A threonine on one of the target's strands lay at the heart of this binding site, with the nanobody's CDR2 loop gathered around it. The target was an archaeal Peptidase S26 domain-containing protein.

Target sequence: MEKLHVTIRGTSMLPSLKDGQDIICTVYCGQEISVGQVVIFTHPFDNNITAAKRVKIVNDDKLFVEGDNPDPLSSDDSHNFGYIEISSVIAVAD

Starting nanobody: QVQLVESGGGLVQAGGSLRLSCAASGSVSNISMMGWYRQAPGKQRELVAAITADDWLIYADSVKGRFTLSRDNAKNTVYLQMNSLKPEDTAVYYCNVKIGRDYWGQGTQVTVSS

Co-folded model of the target and the binder:
Amino acid sequence: MEKLHVTIRGTSMLPSLKDGQDIICTVYCGQEISVGQVVIFTHPFDNNITAAKRVKIVNDDKLFVEGDNPDPLSSDDSHNFGYIEISSVIAVAD
Amino acid sequence: QVQLVESGGGLVQAGGSLRLSCAASGSVSNISMMGWYRQAPGKQRELVAAITADDWLIYADSVKGRFTLSRDNAKNTVYLQMNSLKPEDTAVYYCNVKIGRDYWGQGTQVTVSS
């Protein structure tokens, strides 16, 4: 699988990942996704928003994801928009 | 309809530089991601660099530190500055624009001689 360098934007993954941080990812091309992994995906309701969140539940072709930031004003995740389609995943953080 | 105009390819010696340009026009509101892929003979097309509408930058590991992607939002144009070119960078480079689906340029040849 090809490795990618991704520059994170936003604060929803604080303290784990900070705005502007460069992380190593693997391009998503259908490999298995596990609970605890961080996925980079397109927001289900706004195709112009990119997000990184931690997988909390895997249910067939859908993922329940959460930001690591405990401040609820800093994280728009599955508590707000529900499960994401696994097909929306761009990359998985290493 | 989306039109992608690529330019900047060519032949260059190893260690040299090239700058690619891709201008998107037509029905180009809501571009979610722009960038380049490349395909060498006998290989699969691979992502080189991309930038999202909200400024996430993505680079393939093989080009990080050597290639720089930049964007002019007013012109819906992305630029790929390719420095320290190696023979293994030889490929057809394709502009990619994502607006719900992927749109592709015609491709521009980059050839790096040793």

Residues are numbered sequentially along each chain, not by an antibody scheme. Every structure and outcome here was computed, and none was measured at the bench.

That threonine, target Thr50, touched binder Thr52, Asp54 and Trp56, and the tryptophan extended across a largely hydrophobic patch. Binder Leu57, Tyr59 and Asp61 paired backbone to backbone with target Thr7, His5 and Lys3, much as neighboring strands do in a sheet.

## Trial 1: Positions 28, 54 and 55

The first trial was Val28→Thr + Asp54→Asn + Asp55→Glu, and predicted affinity improved. Asn54 kept the aspartate's packing against target Ile49 and Thr50 and its hydrogen bond to the Thr50 backbone, but lost the bond to that side chain. Binder Trp56 gained a bond to the same backbone. Position 28 remained without steady contact, and 55 still only grazed target Arg9. No mutation could be credited alone, and together they became the working design.

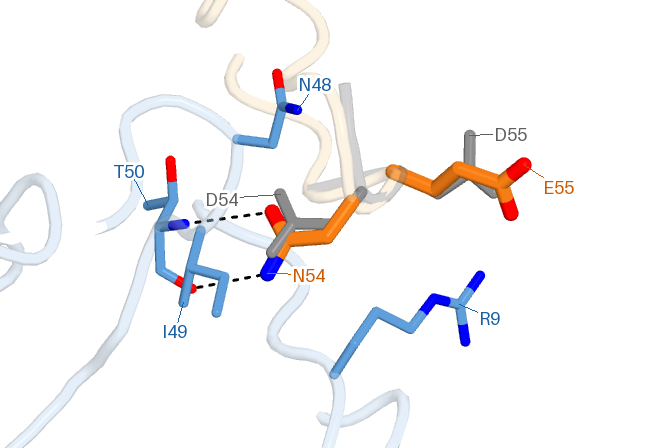
Asp54→Asn + Asp55→Glu near target Arg9 and Thr50, with old side chains gray, new ones orange and target residues blue. The close-ups each come from a single predicted structure, whose polar contacts are dashed; only those that persist from model to model count as bonds in the text.

## Trial 2: Positions 53 and 54

Set against the working design, Ala53→Tyr + Asn54→Leu was far inferior in predicted binding. Tyrosine only brushed target Asn48, where alanine had nestled. Leucine, whose side chain cannot hydrogen bond, let go of target Ile49 and Thr50, and binder Trp56 lost its new bond too. This turn seemed to suit compact or polar residues.

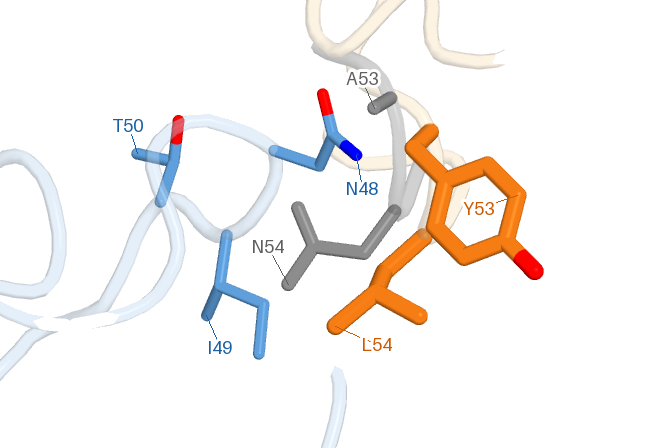
Ala53→Tyr + Asn54→Leu beside target Asn48, Ile49 and Thr50.

## Trial 3: Positions 54 and 56

With Asn54→Asp + Trp56→Phe, modelled binding deteriorated sharply. Both original residues had bonded to the backbone of target Thr50, and the variant could not be placed reliably. The restored charge, the smaller ring or their combination could have been responsible.

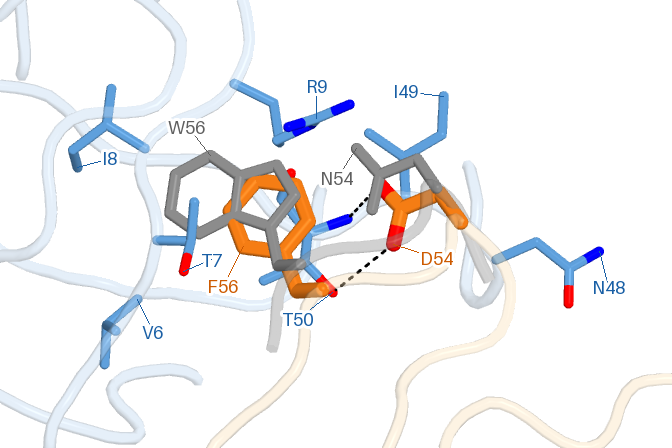
Asn54→Asp + Trp56→Phe near target Ile8, Arg9, Ile49 and Thr50.

## Trial 4: Positions 32 and 52

The computed verdict on Ser32→Asp + Thr52→Val was a badly impaired binder. Serine had rested on target Asn47 and threonine on target Thr50, but no dependable complex now emerged. Valine is nearly threonine's shape, so the missing hydroxyl was one suspect and the new charge at 32 another.

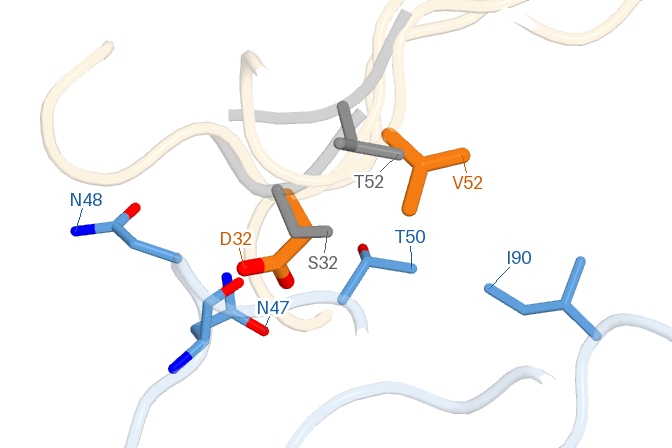
Ser32→Asp + Thr52→Val laid onto the earlier pose, near target Asn47 and Thr50.

## Trial 5: Positions 54, 56 and 59

With Asn54→Leu + Trp56→Leu + Tyr59→Trp in place, the binder was predicted to fall far short of the working design. Its placement became uncertain. Losing both a hydrogen bonding group at target Thr50 and the broad ring over target Ile8 and Ile40 was a plausible cause.

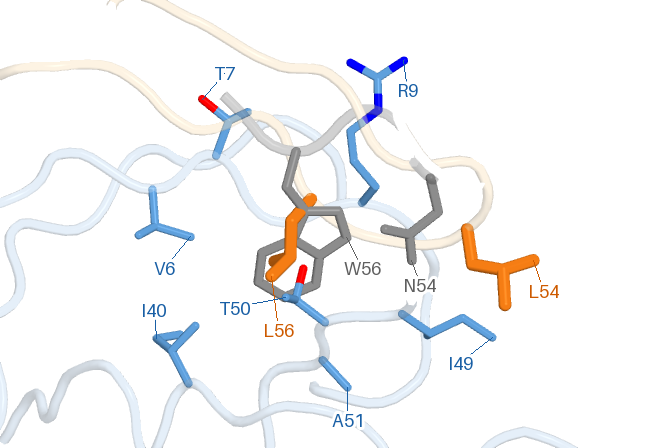
Asn54→Leu + Trp56→Leu near target Ile40, Ile49 and Thr50.

## Trial 6: Positions 32, 54 and 57

The mutations Ser32→Asp + Asn54→His + Leu57→Phe severely compromised predicted affinity. The old residues had met target Asn47, Thr50 and Thr7, respectively, and the new ones gave no trustworthy arrangement. Asp32 had now featured in two failures, though never alone.

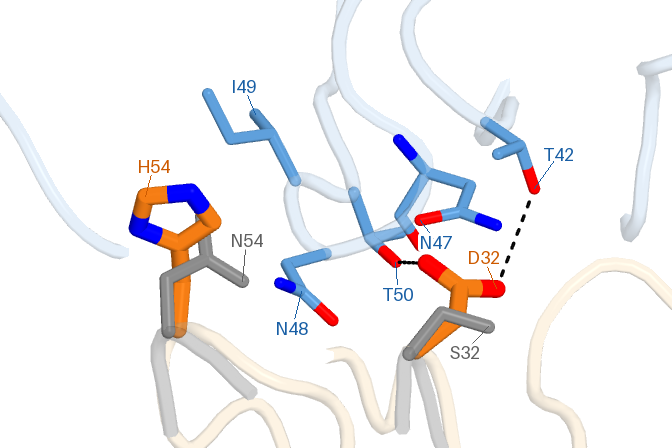
Ser32→Asp + Asn54→His beside target Asn47, Asn48 and Thr50.

## Trial 7: Positions 32, 56 and 58

Next came Ser32→Arg + Trp56→Glu + Ile58→Ser, and expected affinity worsened greatly. No clear binding mode remained. Trp56 and Ile58 had between them covered target Leu4, Val6, Ile8 and Ile40, a greasy surface that would probably offer charged or polar replacements little in return for shedding water.

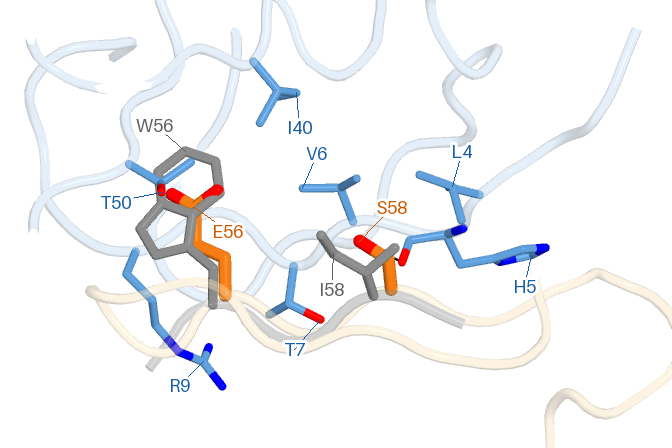
Trp56→Glu + Ile58→Ser near target Leu4, Val6 and Ile40.

## Trial 8: Positions 56 and 98

Compared with the working design, Trp56→Phe + Lys98→Arg was superior in modelled binding and was carried forward. Phenylalanine kept target Ile8, Arg9, Ile40, Thr50, Ala51 and Ala52, giving up Val6 and the bond to Thr50. Binder Glu55 gained a backbone hydrogen bond with target Arg9, while position 98 traded a faint touch on target Asn47 for one on Ile90.

The smaller ring evidently could fit, suggesting that trial 3 had suffered from Asp54 or from that particular combination.

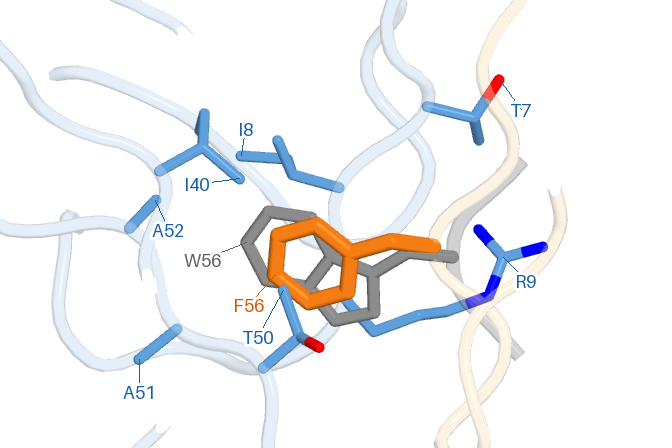
Trp56→Phe among target Ile8, Arg9, Ile40 and Thr50.

## Trial 9: Positions 53, 56 and 98

For Ala53→Gly + Phe56→Trp + Arg98→Gln, predicted binding deteriorated steeply. Tryptophan regained target Val6, but glycine scarcely reached target Asn48 and glutamine had no steady partner. Binder Asn54 gained a backbone bond with target Asn48, while binder Asn30 and Glu55 lost theirs to target Asn47 and Arg9. Removing alanine's methyl may have cost packing and loosened the loop.

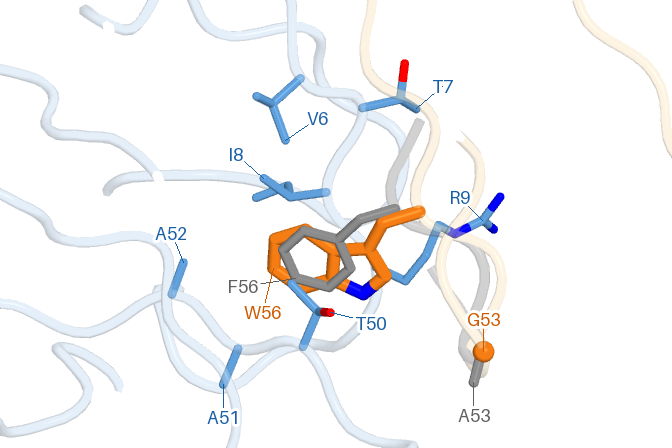
Ala53→Gly + Phe56→Trp near target Val6, Arg9 and Thr50.

## Trial 10: Positions 58 and 98

The verdict on Ile58→Phe + Arg98→Asn was a predicted improvement, making this the working design. Isoleucine had touched target Leu4 and Val6. Phenylalanine left Leu4, kept Val6 and reached target Ile40 and Ile90. Asn98 made no lasting contact, so the ring's longer hydrophobic reach was the likelier explanation, although it was not tested alone.

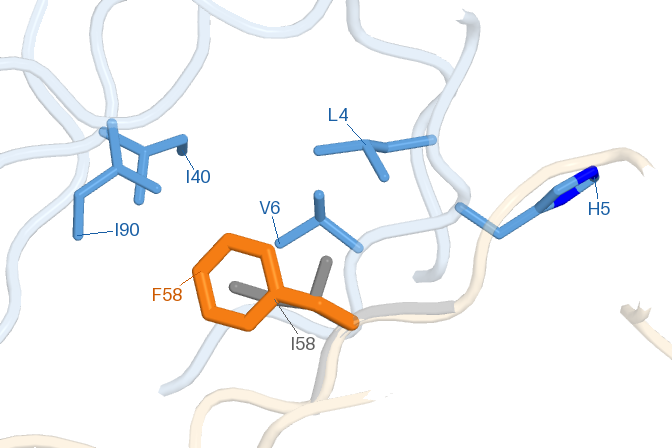
Ile58→Phe with target Leu4, Val6, Ile40 and Ile90.

## Trial 11: Positions 56 and 99

Carrying Phe56→Asp + Ile99→Val, the binder was predicted to underperform by a wide margin, with no reliable placement. Ile99 had only skimmed target Asn47, so suspicion fell on the short, charged aspartate replacing a ring against target Ile8 and Ile40.

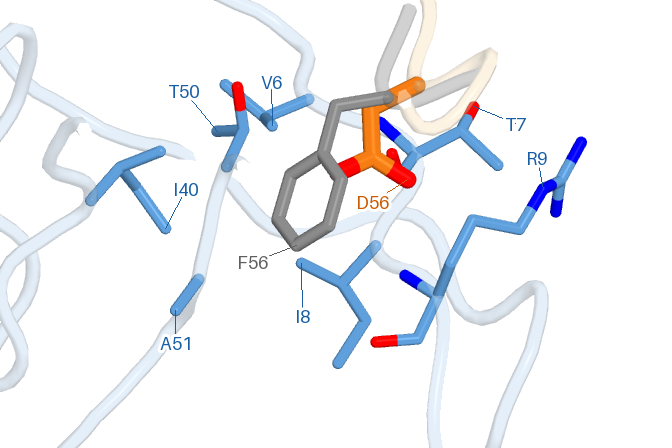
Phe56→Asp laid onto the earlier pose, near target Ile8, Ile40 and Thr50.

## Trial 12: Positions 52 and 56

The Thr52→Val + Phe56→Tyr pair heavily compromised computed affinity. Both old residues had leaned on target Thr50. One position lost a hydroxyl and the other gained one, and without a credible complex the contacts could not say which mattered.

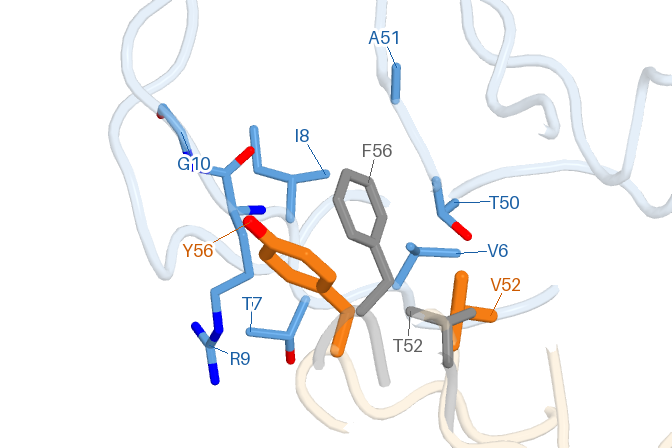
Thr52→Val + Phe56→Tyr laid onto the earlier pose, near target Ile8, Arg9 and Thr50.

## Trial 13: Positions 29 and 59

This trial brought Ser29→His + Tyr59→Val, and predicted affinity was roughly maintained, leaving the working design unchanged. Position 29 lost only a glancing contact with target Asn48. Valine preserved the bond to target His5, probably because that link ran through the backbone and needed no ring.

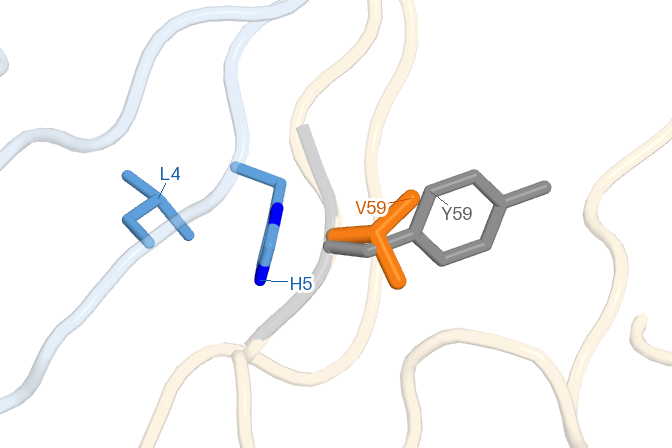
Tyr59→Val beside target Leu4 and His5.

## Trial 14: Positions 52, 57 and 58

Against the working design, Thr52→Val + Leu57→Met + Phe58→Tyr was far inferior in expected binding. Its position on the target was unresolved, as with each earlier Val52 variant. A hydroxyl at 58 might also have been unwelcome among target Val6, Ile40 and Ile90.

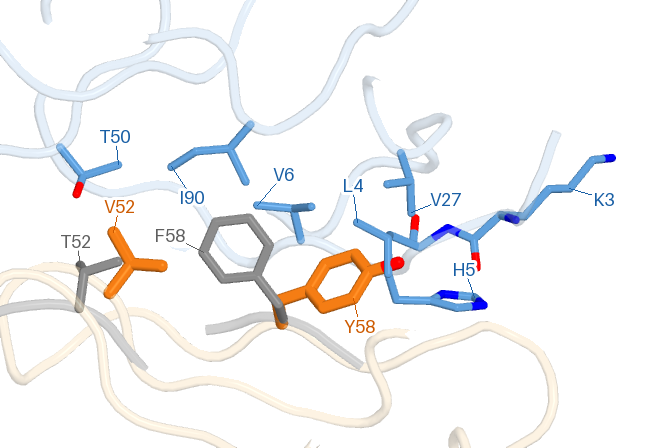
Thr52→Val + Phe58→Tyr laid onto the earlier pose, near target Val6, Thr50 and Ile90.

## Trial 15: Positions 56 and 99

With Phe56→Tyr + Ile99→Thr, modelled binding stayed about the same, and the working design was retained. Tyrosine kept phenylalanine's packing and added hydrogen bonds to the backbones of target Arg9 and Ala52, perhaps just repaying the cost of burying its hydroxyl. Position 99 still grazed target Asn47. Tolerance of tyrosine here pointed to Val52 as the likely problem in trial 12.

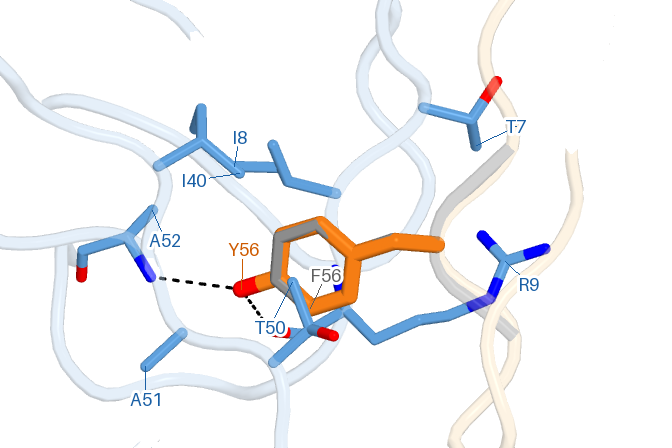
Phe56→Tyr among target Ile8, Arg9, Ile40 and Ala52.

## Trial 16: Positions 52, 58 and 100

The predicted verdict on Thr52→Gln + Phe58→Lys + Gly100→Thr was a greatly impaired binder, with no convincing fit. Gly100 had hardly met target Asn47. A longer side chain beside target Thr50 and a charge facing target Val6, Ile40 and Ile90 were both plausible liabilities.

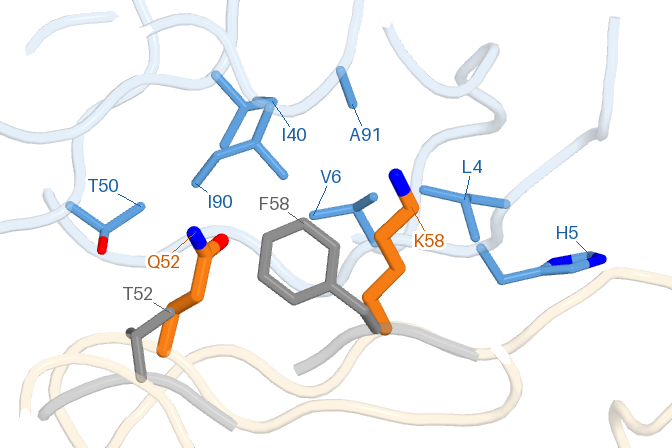
Thr52→Gln + Phe58→Lys laid onto the earlier pose, near target Val6, Ile40, Thr50 and Ile90.

## Trial 17: Positions 57 and 58

With Leu57→Tyr + Phe58→Pro in place, the binder was expected to trail the working design badly, and its binding geometry was uncertain. Proline removed the aromatic ring and constrains the backbone, so it may have distorted the stretch that paired with target His5 and Thr7.

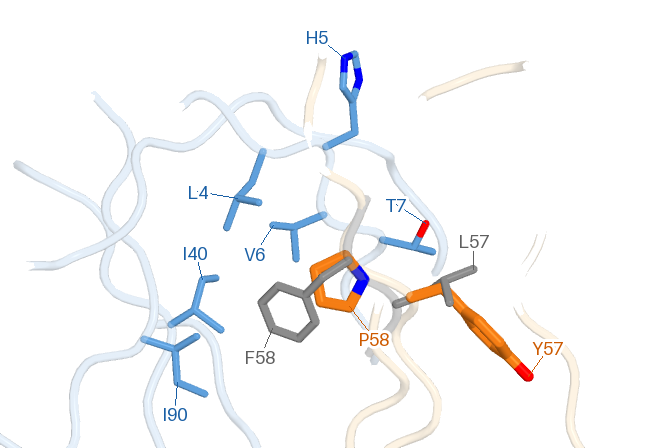
Leu57→Tyr + Phe58→Pro laid onto the earlier pose, near target His5, Val6 and Thr7.

## What the target wanted

The best design came from trial 10 and was predicted to bind far better than the start. It carried Val28→Thr + Asp54→Asn + Asp55→Glu + Trp56→Phe + Ile58→Phe + Lys98→Asn.

Final nanobody: QVQLVESGGGLVQAGGSLRLSCAASGSTSNISMMGWYRQAPGKQRELVAAITANEFLFYADSVKGRFTLSRDNAKNTVYLQMNSLKPEDTAVYYCNVNIGRDYWGQGTQVTVSS

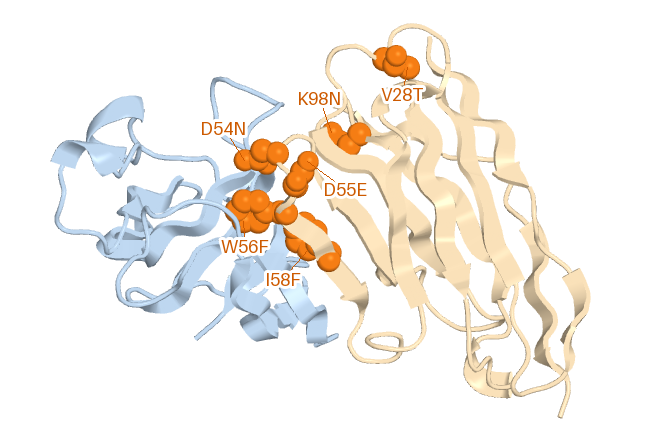
The final complex, with the target pale blue, the binder pale orange and side chains that differ from the start as orange spheres.

The predictions favored an interface carried by CDR2 and the adjoining framework, with CDR3 at the margins. Binder positions 56 and 58 did best with aromatic rings: phenylalanine or tyrosine at 56 over target Ile8 and Ile40, and phenylalanine at 58 against target Val6, Ile40 and Ile90. Around target Asn48 to Thr50, they favored the binder's compact Thr52, Ala53 and Asn54.

Backbone pairing through binder positions 57, 59 and 61 ran along the target's strand, with valine serving about as well as tyrosine at 59. Binder Lys64 added a salt bridge to target Asp22, though it was never varied.

Because mutations always came in groups, the cautions are inferences. The predictions favored keeping charge away from binder positions 32, 56 and 58, proline out of the paired strand, and threonine at 52 even over the similarly shaped valine.